The target is an acyl carrier protein from Methylobacterium, one of a family of small proteins that hold growing acyl chains during biosynthesis. The site is mostly helical, with a hydrophobic patch bordered by acidic residues.

Target sequence: MTEGAFLDELGTILDQPGPLARGQSLGAIETFDSLGILNIMALYDTLGLEVDPQRIAGAATTDDLIALAGAKLQA

Starting nanobody (VHH): QVQLQESGGGLVQPGGSLRLSCAASGGLTLDGVASWVRQAPGEGREWVSSIIWRSGFTFYADSVKGRFTIARDNVKNTLYLLMDSLKSDDTAVYYCAKGRLVRSISGVQHWGQGTQVTVSS

Folding the sequences together gives this model.
């Protein structure tokens, strides 16, 4: 999965009008809540990653979520 | 061709307990996100609980935390909801769902037919 596709999926998960941008603040997104975190964790699960929901909740920007995916994402 | 079938609903008194089951059949495997969603008469659908099938991480709505337990049985391909300390506000049709529960219901791939839970004195 590319970073662009990952950002597109995040936009869908968080009920945003389109893909998220890199470096975008998650704190301004009201849907970044328990249900949003569940769905983000499910996205990591589709990549074969088990990411602790506390680490997802602690992310400040989309770059933090990209970093948690590590080598599973391509530029 | 894909079927989710809930069972275990019924009439129970306040403070009582029930166990709901959701069996997948017709080649459907419970994987990804599996969830319980309920709908009271005249109300919209309300998310209750979810499990990420592979990892076993569980999530609960605030209204049910500490009273309800979601569980999975991978061998039987079955999802459970253990409900304790039931209250009249828990009266609803309970649905099993497979798929991501985004704010729109379009992310749910499969819904069951529902099982009625009635909590009444």
């Amino acid at each position: 999965m590319t970073e662009g596709a990952f950002l597109d999926e995040l936009g869908t998960i968080l009920d945003q009008p389109g893909p998220l941008a890199r470096g975008q603040s998650l704190g301004a997104i009201e849907t970044f809540d328990s249900l949003g975190i569940l769905n983000i964790m499910a996205l990591y699960d589709t990549l074969g990653l088990e990411v602790d929901p506390q680490r997802i909740a602690g992310a400040a920007t989309t770059d933090d979520l990209i970093a948690l995916a590590g080598a599973k994402l391509q530029a | 061709q894909v079927q989710l079938q809930e069972s275990g609903g019924g009439l129970v008194q306040p403070g009582g307990s029930l166990r709901l089951s959701c069996a997948a059949s017709g080649g459907l495997t419970l994987d990804g996100v599996a969830s319980w969603v309920r709908q009271a008469p005249g109300e919209g659908r309300e998310w209750v609980s979810s499990i990420i099938w592979r990892s076993g991480f569980t999530f609960y709505a605030d209204s049910v935390k500490g009273r309800f337990t979601i569980a999975r049985d991978n061998v039987k391909n079955t999802l459970y909801l253990l409900m304790d300390s039931l209250k009249s506000d828990d009266t609803a049709v309970y649905y099993c769902a497979k798929g991501r529960l985004v704010r729109s219901i379009s992310g749910v791939q499969h819904w069951g037919q529902g099982t009625q839970v009635t909590v009444s004195s």

Numbering is sequential along each chain, rather than by an antibody scheme. All structures and binding effects here are computed, not measured.

Initially, the binder's I52, F57 and F59 in CDR2 surround target M41, and binder R54 forms a salt bridge with target D45. In CDR3, R100 pairs with target E9, and the L101 backbone hydrogen-bonds to target N39. Each mutant is made from, and compared with, the best design so far, called the working design.

## Mutant 1

Q: What does I52V+R54K, a conservative pair in CDR2, do?

A: The modelled interaction gets weaker. I52 originally lies against target M41, A42 and D45, while R54 holds both the side chain and backbone of D45. Both replacements are shorter and may lack reach, but the mutant cannot be placed reliably.

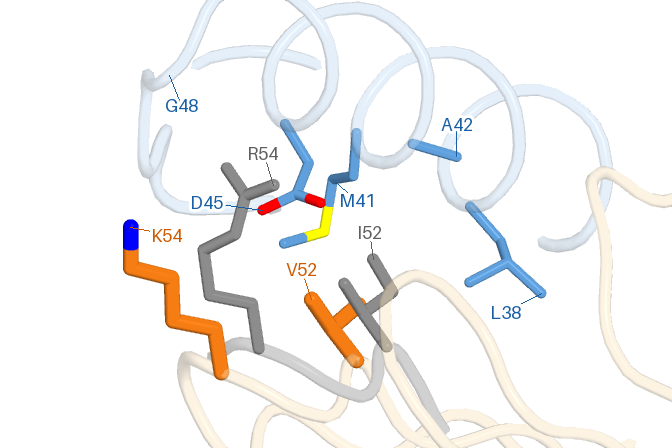
I52V+R54K, with old side chains in gray, new ones in orange, and target M41, A42 and D45 in blue. Each close-up shows one of several predicted models, with close polar atoms joined by dashes; the text goes by what most predictions agree on, which may be fewer bonds.

## Mutant 2

Q: How does S55D in CDR2 fare?

A: It is predicted to be very damaging. The serine rests against target E50, so an aspartate would plausibly be repelled. No dependable binding geometry emerges.

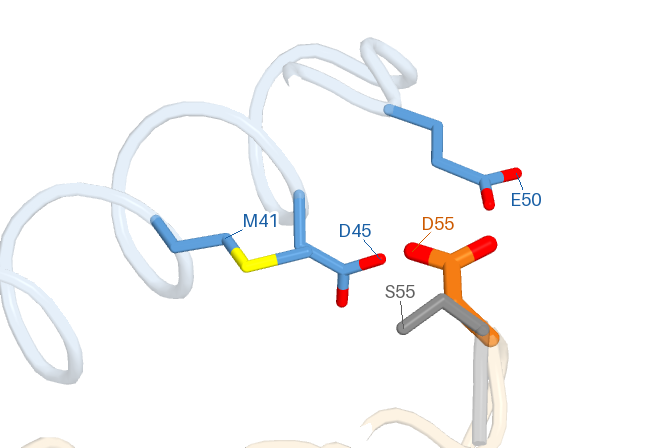
S55D laid onto the earlier pose, near target M41, D45 and E50.

## Mutant 3

Q: What happens with R54K+S55N?

A: The pair underperforms in silico. It alters the residues meeting target D45 and E50, and leaves the binder's position uncertain. The asparagine's own effect cannot be separated out.

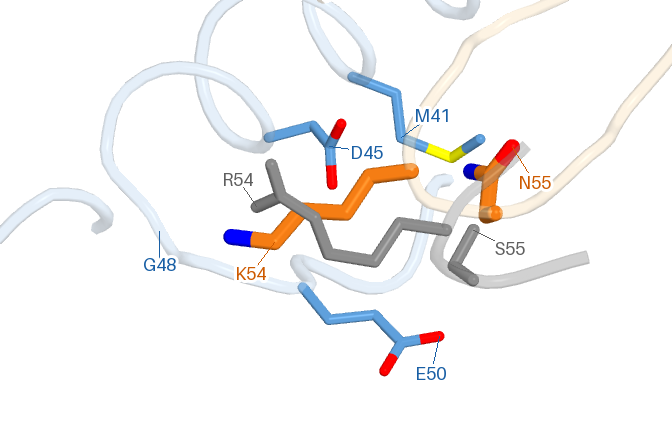
R54K+S55N beside target D45, G48 and E50.

## Mutant 4

Q: How does the design respond to R100P+L101H in CDR3?

A: The pair is predicted to be tolerated, with about the same result, and is not kept. Proline gives up the salt bridge to target E9, while histidine lies against target N39. The binder shifts: its G32 and R54 backbones gain hydrogen bonds to target D45, and its V102 backbone to N39. Lost packing on target L35, L38 and P53 may help cancel those gains.

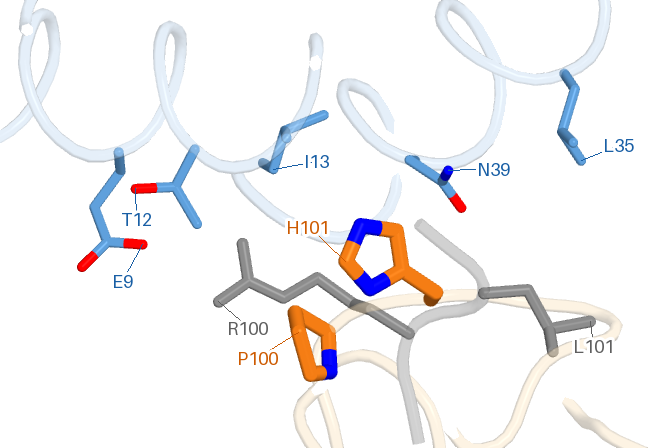
R100P+L101H near target E9, I13 and N39.

## Mutant 5

Q: What does an aromatic ring do in S55Y?

A: The modelled interaction gets much weaker, with no trustworthy placement. The space that serine occupies beside target E50 may be too tight for tyrosine.

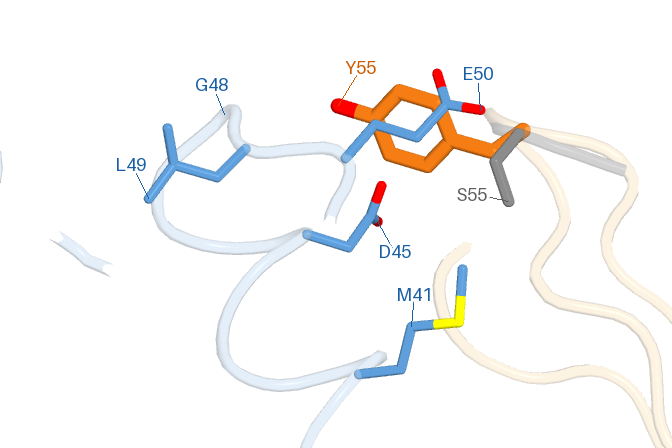
S55Y laid onto the earlier pose, near target G48, L49 and E50.

## Mutant 6

Q: What comes of I52Y+R54N?

A: It is predicted to be damaging. A bulky ring replaces the isoleucine on target M41 and A42, and a neutral amide replaces the charge paired with D45. Either could hurt, and the new contacts remain unresolved.

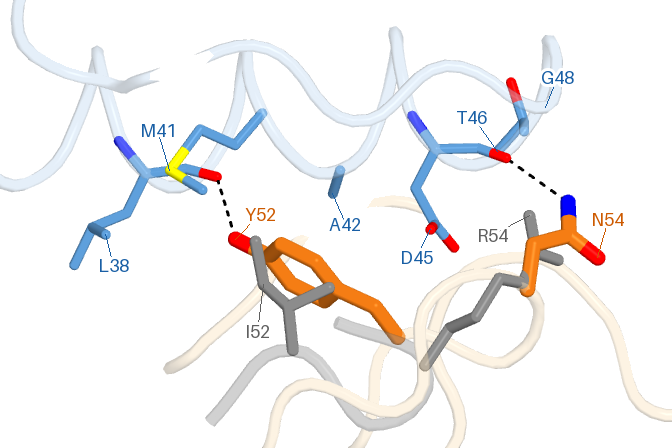
I52Y+R54N near target M41, A42 and D45.

## Mutant 7

Q: What about R54K alone?

A: It underperforms in silico and yields no reliable pose. Lysine keeps the positive charge, so charge alone seems insufficient at target D45. Arginine's longer reach and broad, hydrogen-bonding guanidinium group probably matter.

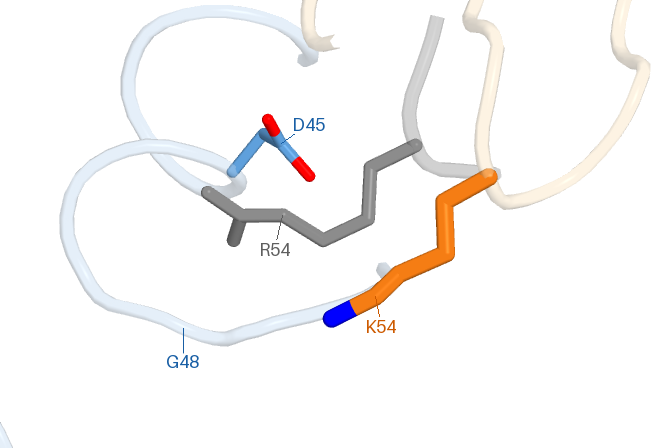
R54K beside target D45 and G48.

## Mutant 8

Q: How does L101Y in CDR3 compare?

A: It outperforms the starting design in silico by a wide margin and becomes the working design. Leucine offers only a backbone hydrogen bond to target N39, whereas tyrosine packs against both I13 and N39. The binder shifts, bringing its D31 onto target T46 and bonding its G32 and R54 backbones to D45, while losing some packing on target L35, L38 and M41. Mutant 4 gains similar backbone bonds without a net benefit, so the ring's packing, with R100 retained, may make the difference.

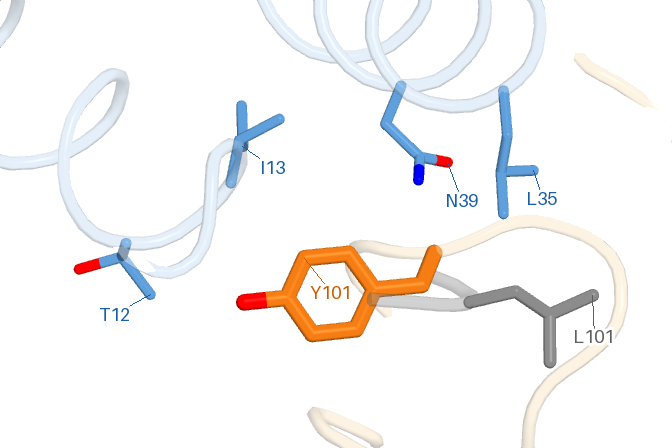
L101Y near target T12, I13, L35 and N39.

## Mutant 9

Q: With Y101 in place, what does R54N+F59L do?

A: The modelled interaction gets weaker. Asparagine still hydrogen-bonds to target D45 but loses the salt bridge and the contact with G48, and binder D31 leaves target T46. Leucine preserves the packing on target L38, so R54N is the likelier cause, though it is not isolated.

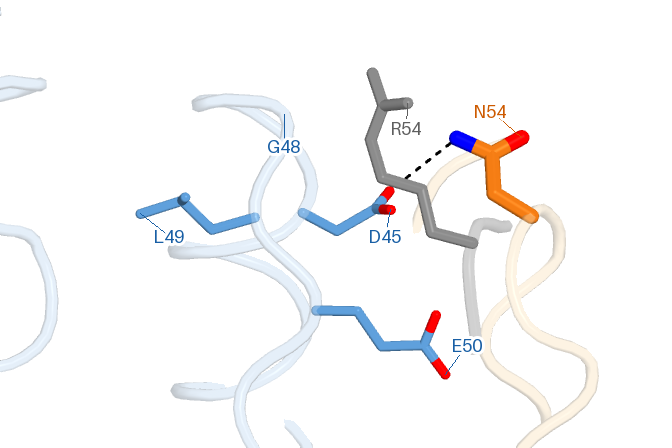
R54N near target D45, G48, L49 and E50.

## Mutant 10

Q: What is the effect of L30F+F57L, spanning CDR1 and CDR2?

A: The pair is predicted to be advantageous and joins L101Y in the working design. Neither residue at binder position 30 touches the target steadily. F57 lies against target L38, M41 and P53, whereas leucine only grazes L38. These contacts do not explain the gain, and neither mutation can be credited alone.

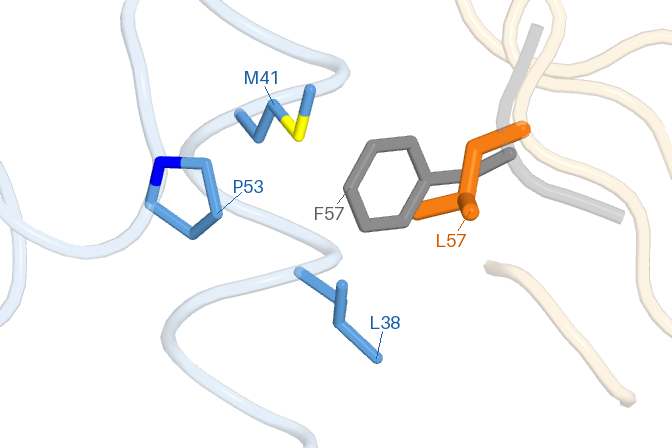
F57L near target L38, M41 and P53.

## Mutant 11

Q: How does G32P in CDR1 fare?

A: It underperforms badly in silico, with no credible placement. The glycine backbone hydrogen-bonds to target D45. Proline lacks an amide hydrogen and restricts the loop, which probably prevents that bond.

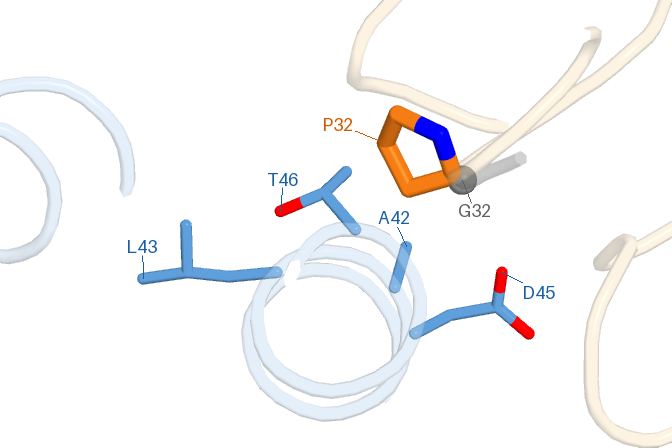
G32P laid onto the earlier pose, near target A42, D45 and T46.

## Mutant 12

Q: What follows from the size-preserving pair D31N+I52L?

A: The modelled interaction gets far weaker. Binder D31 rests on target T46, but asparagine only brushes T46 and D45. Leucine keeps target M41 while trading D45 for A42. The unchanged binder R54 also loses its salt bridge and its bond to the D45 backbone, suggesting that subtle changes nearby can dislodge it.

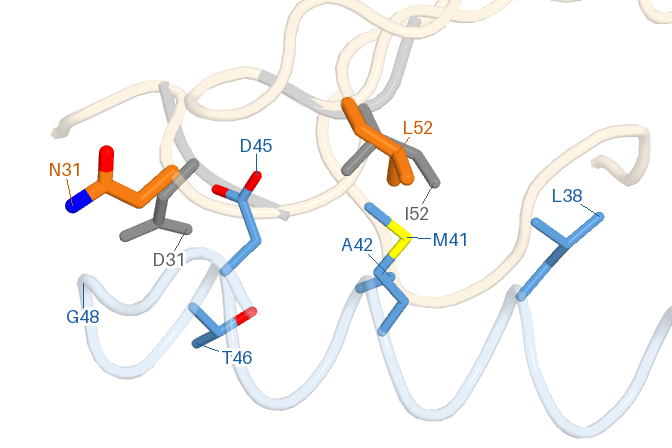
D31N+I52L near target M41, A42, D45 and T46.

## Mutant 13

Q: What does a positive charge do in G32K?

A: It is predicted to be highly damaging. The backbone bond to target D45 disappears, and lysine finds no lasting partner. The binder shifts, gaining contacts with target E9, T12 and L35 but losing others at D45 and T46. Together with G32P, this suggests little room for a side chain.

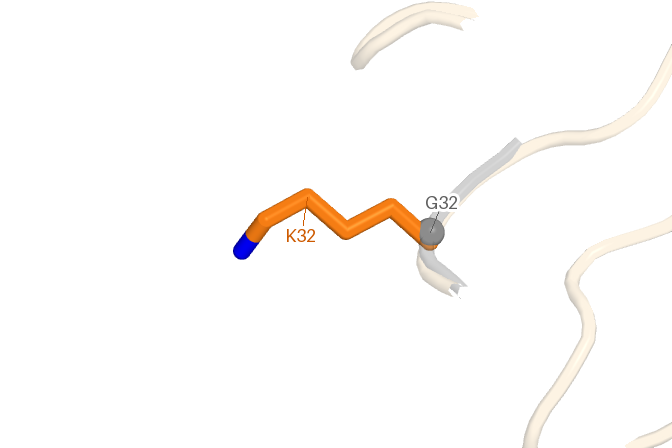
G32K with the old binder laid onto the new pose, and no target residue near enough to draw.

## Mutant 14

Q: How does I52W compare with the working design?

A: It greatly underperforms in silico. Tryptophan meets target A42 instead of M41 and D45. The binder moves, and its G32 and R54 backbones release D45. The large ring probably pries this region apart, and new contacts with target E9, T12 and L35 do not compensate.

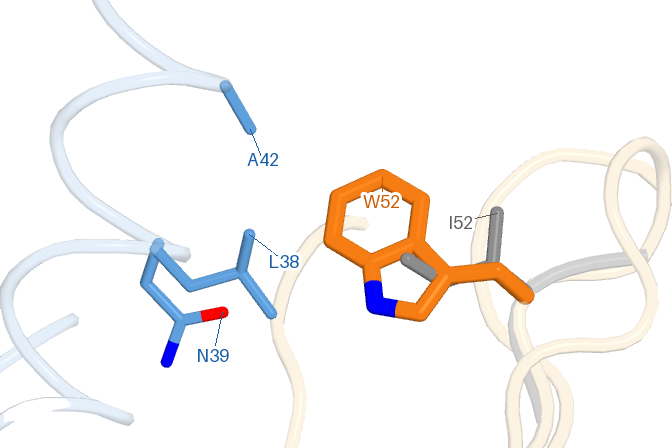
I52W with the old binder laid onto the new pose, near target L38, N39 and A42.

## Mutant 15

Q: What happens with W53N+R100I?

A: The modelled interaction becomes much weaker, and the pose is uncertain. W53 only skims target D45, while R100 forms a salt bridge with target E9 that isoleucine cannot make. Losing that charge may matter, but so may removing the tryptophan from CDR2.

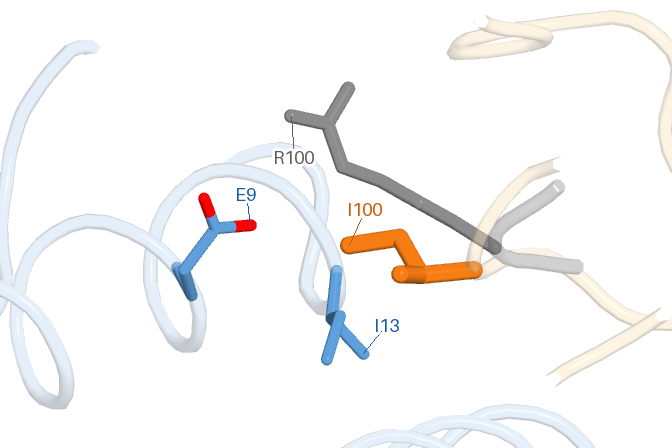
R100I near target E9 and I13.

## Mutant 16

Q: And with I52P+R100S?

A: This pair is predicted to be severely damaging, leaving no clear binding geometry. Serine cannot replace the charge facing target E9, and proline may distort CDR2 where isoleucine meets target M41 and D45. Mutant 4 tolerates losing R100 in another setting, so that loss need not be the main cause.

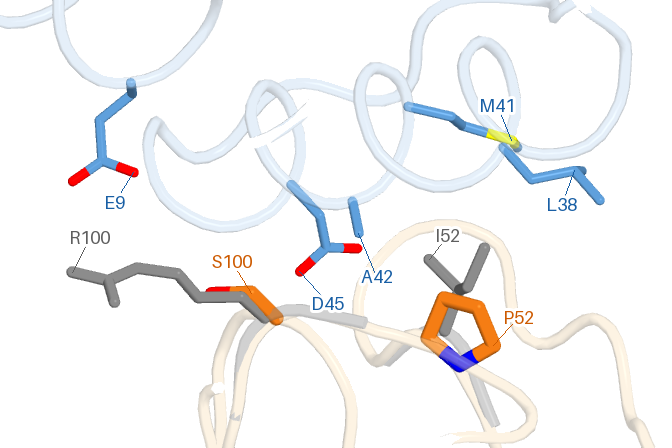
I52P+R100S laid onto the earlier pose, near target E9, M41 and D45.

## Mutant 17

Q: How does S55Y behave in the current working design?

A: Again it underperforms heavily in silico. Tyrosine loses serine's contact with target E50 and makes no steady replacement. The binder shifts much as with G32K and I52W, gaining contacts at target E9, T12 and L35 at the expense of D45 and T46. Excess bulk is a plausible common cause.

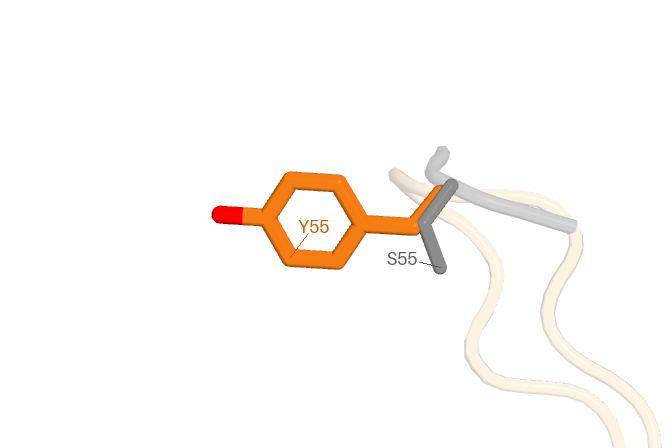
S55Y with the old binder laid onto the new pose, and no target residue near enough to draw.

## Mutant 18

Q: What does Y101G do?

A: The modelled interaction gets weaker. The ring on target I13 and N39 is gone, and in a different pose glycine makes only glancing contact with target L35 and N39. This supports a role for the tyrosine side chain, although added loop flexibility may also contribute.

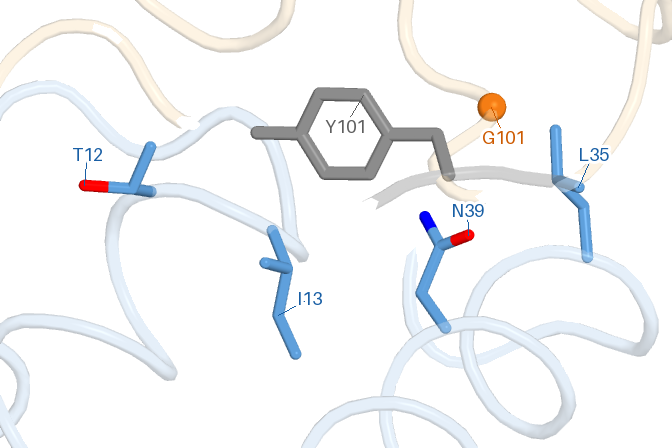
Y101G near target T12, I13, L35 and N39.

## Mutant 19

Q: How does the aromatic swap W53Y fare?

A: It is predicted to be damaging. Both rings make only marginal contact with target D45, so the contacts offer no explanation. Tryptophan may help shape CDR2.

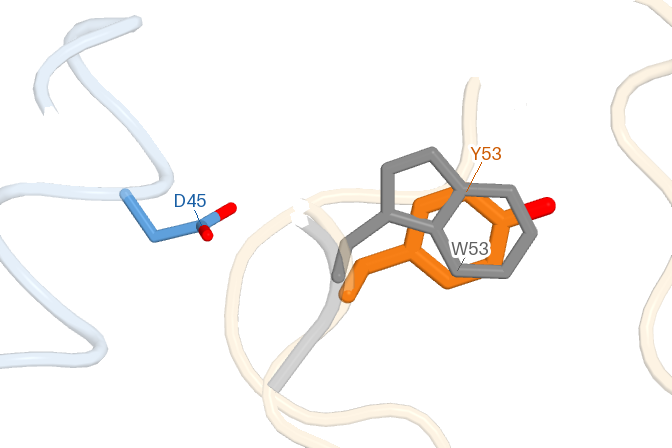
W53Y beside target D45.

## What this target wants

The best design is mutant 10, carrying L30F+F57L+L101Y. It far outperforms the start in silico, and its interface is predicted with moderate confidence.

Final sequence: QVQLQESGGGLVQPGGSLRLSCAASGGLTFDGVASWVRQAPGEGREWVSSIIWRSGLTFYADSVKGRFTIARDNVKNTLYLLMDSLKSDDTAVYYCAKGRYVRSISGVQHWGQGTQVTVSS

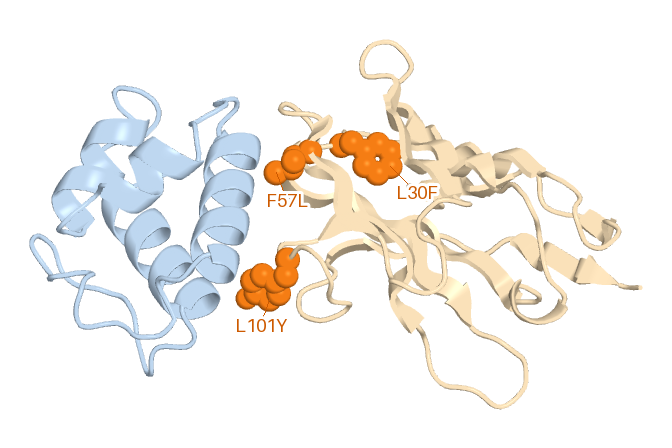
The final complex, with the target pale blue, the binder pale orange, and the side chains of L30F+F57L+L101Y as orange spheres.

The predictions favor a close fit around target D45, supplied by the binder's glycine at 32, isoleucine at 52 and arginine at 54. On either side, binder D31 meets target T46, and a small, neutral serine at 55 meets target E50.

In CDR3, they favor tyrosine at 101 against target I13 and N39, accompanied by the V102 backbone bond to N39 and the R100 salt bridge to target E9. Binder F59 provides hydrophobic contact with target L38. Keeping W53 and the L30F+F57L pair is also favored, despite little direct contact.

The changes to avoid, by these predictions, are a side chain at binder position 32, bulk at 52 or 55, and negative charge facing target E50. Even conservative replacements around target D45, such as lysine for the binder's R54, are expected to weaken binding.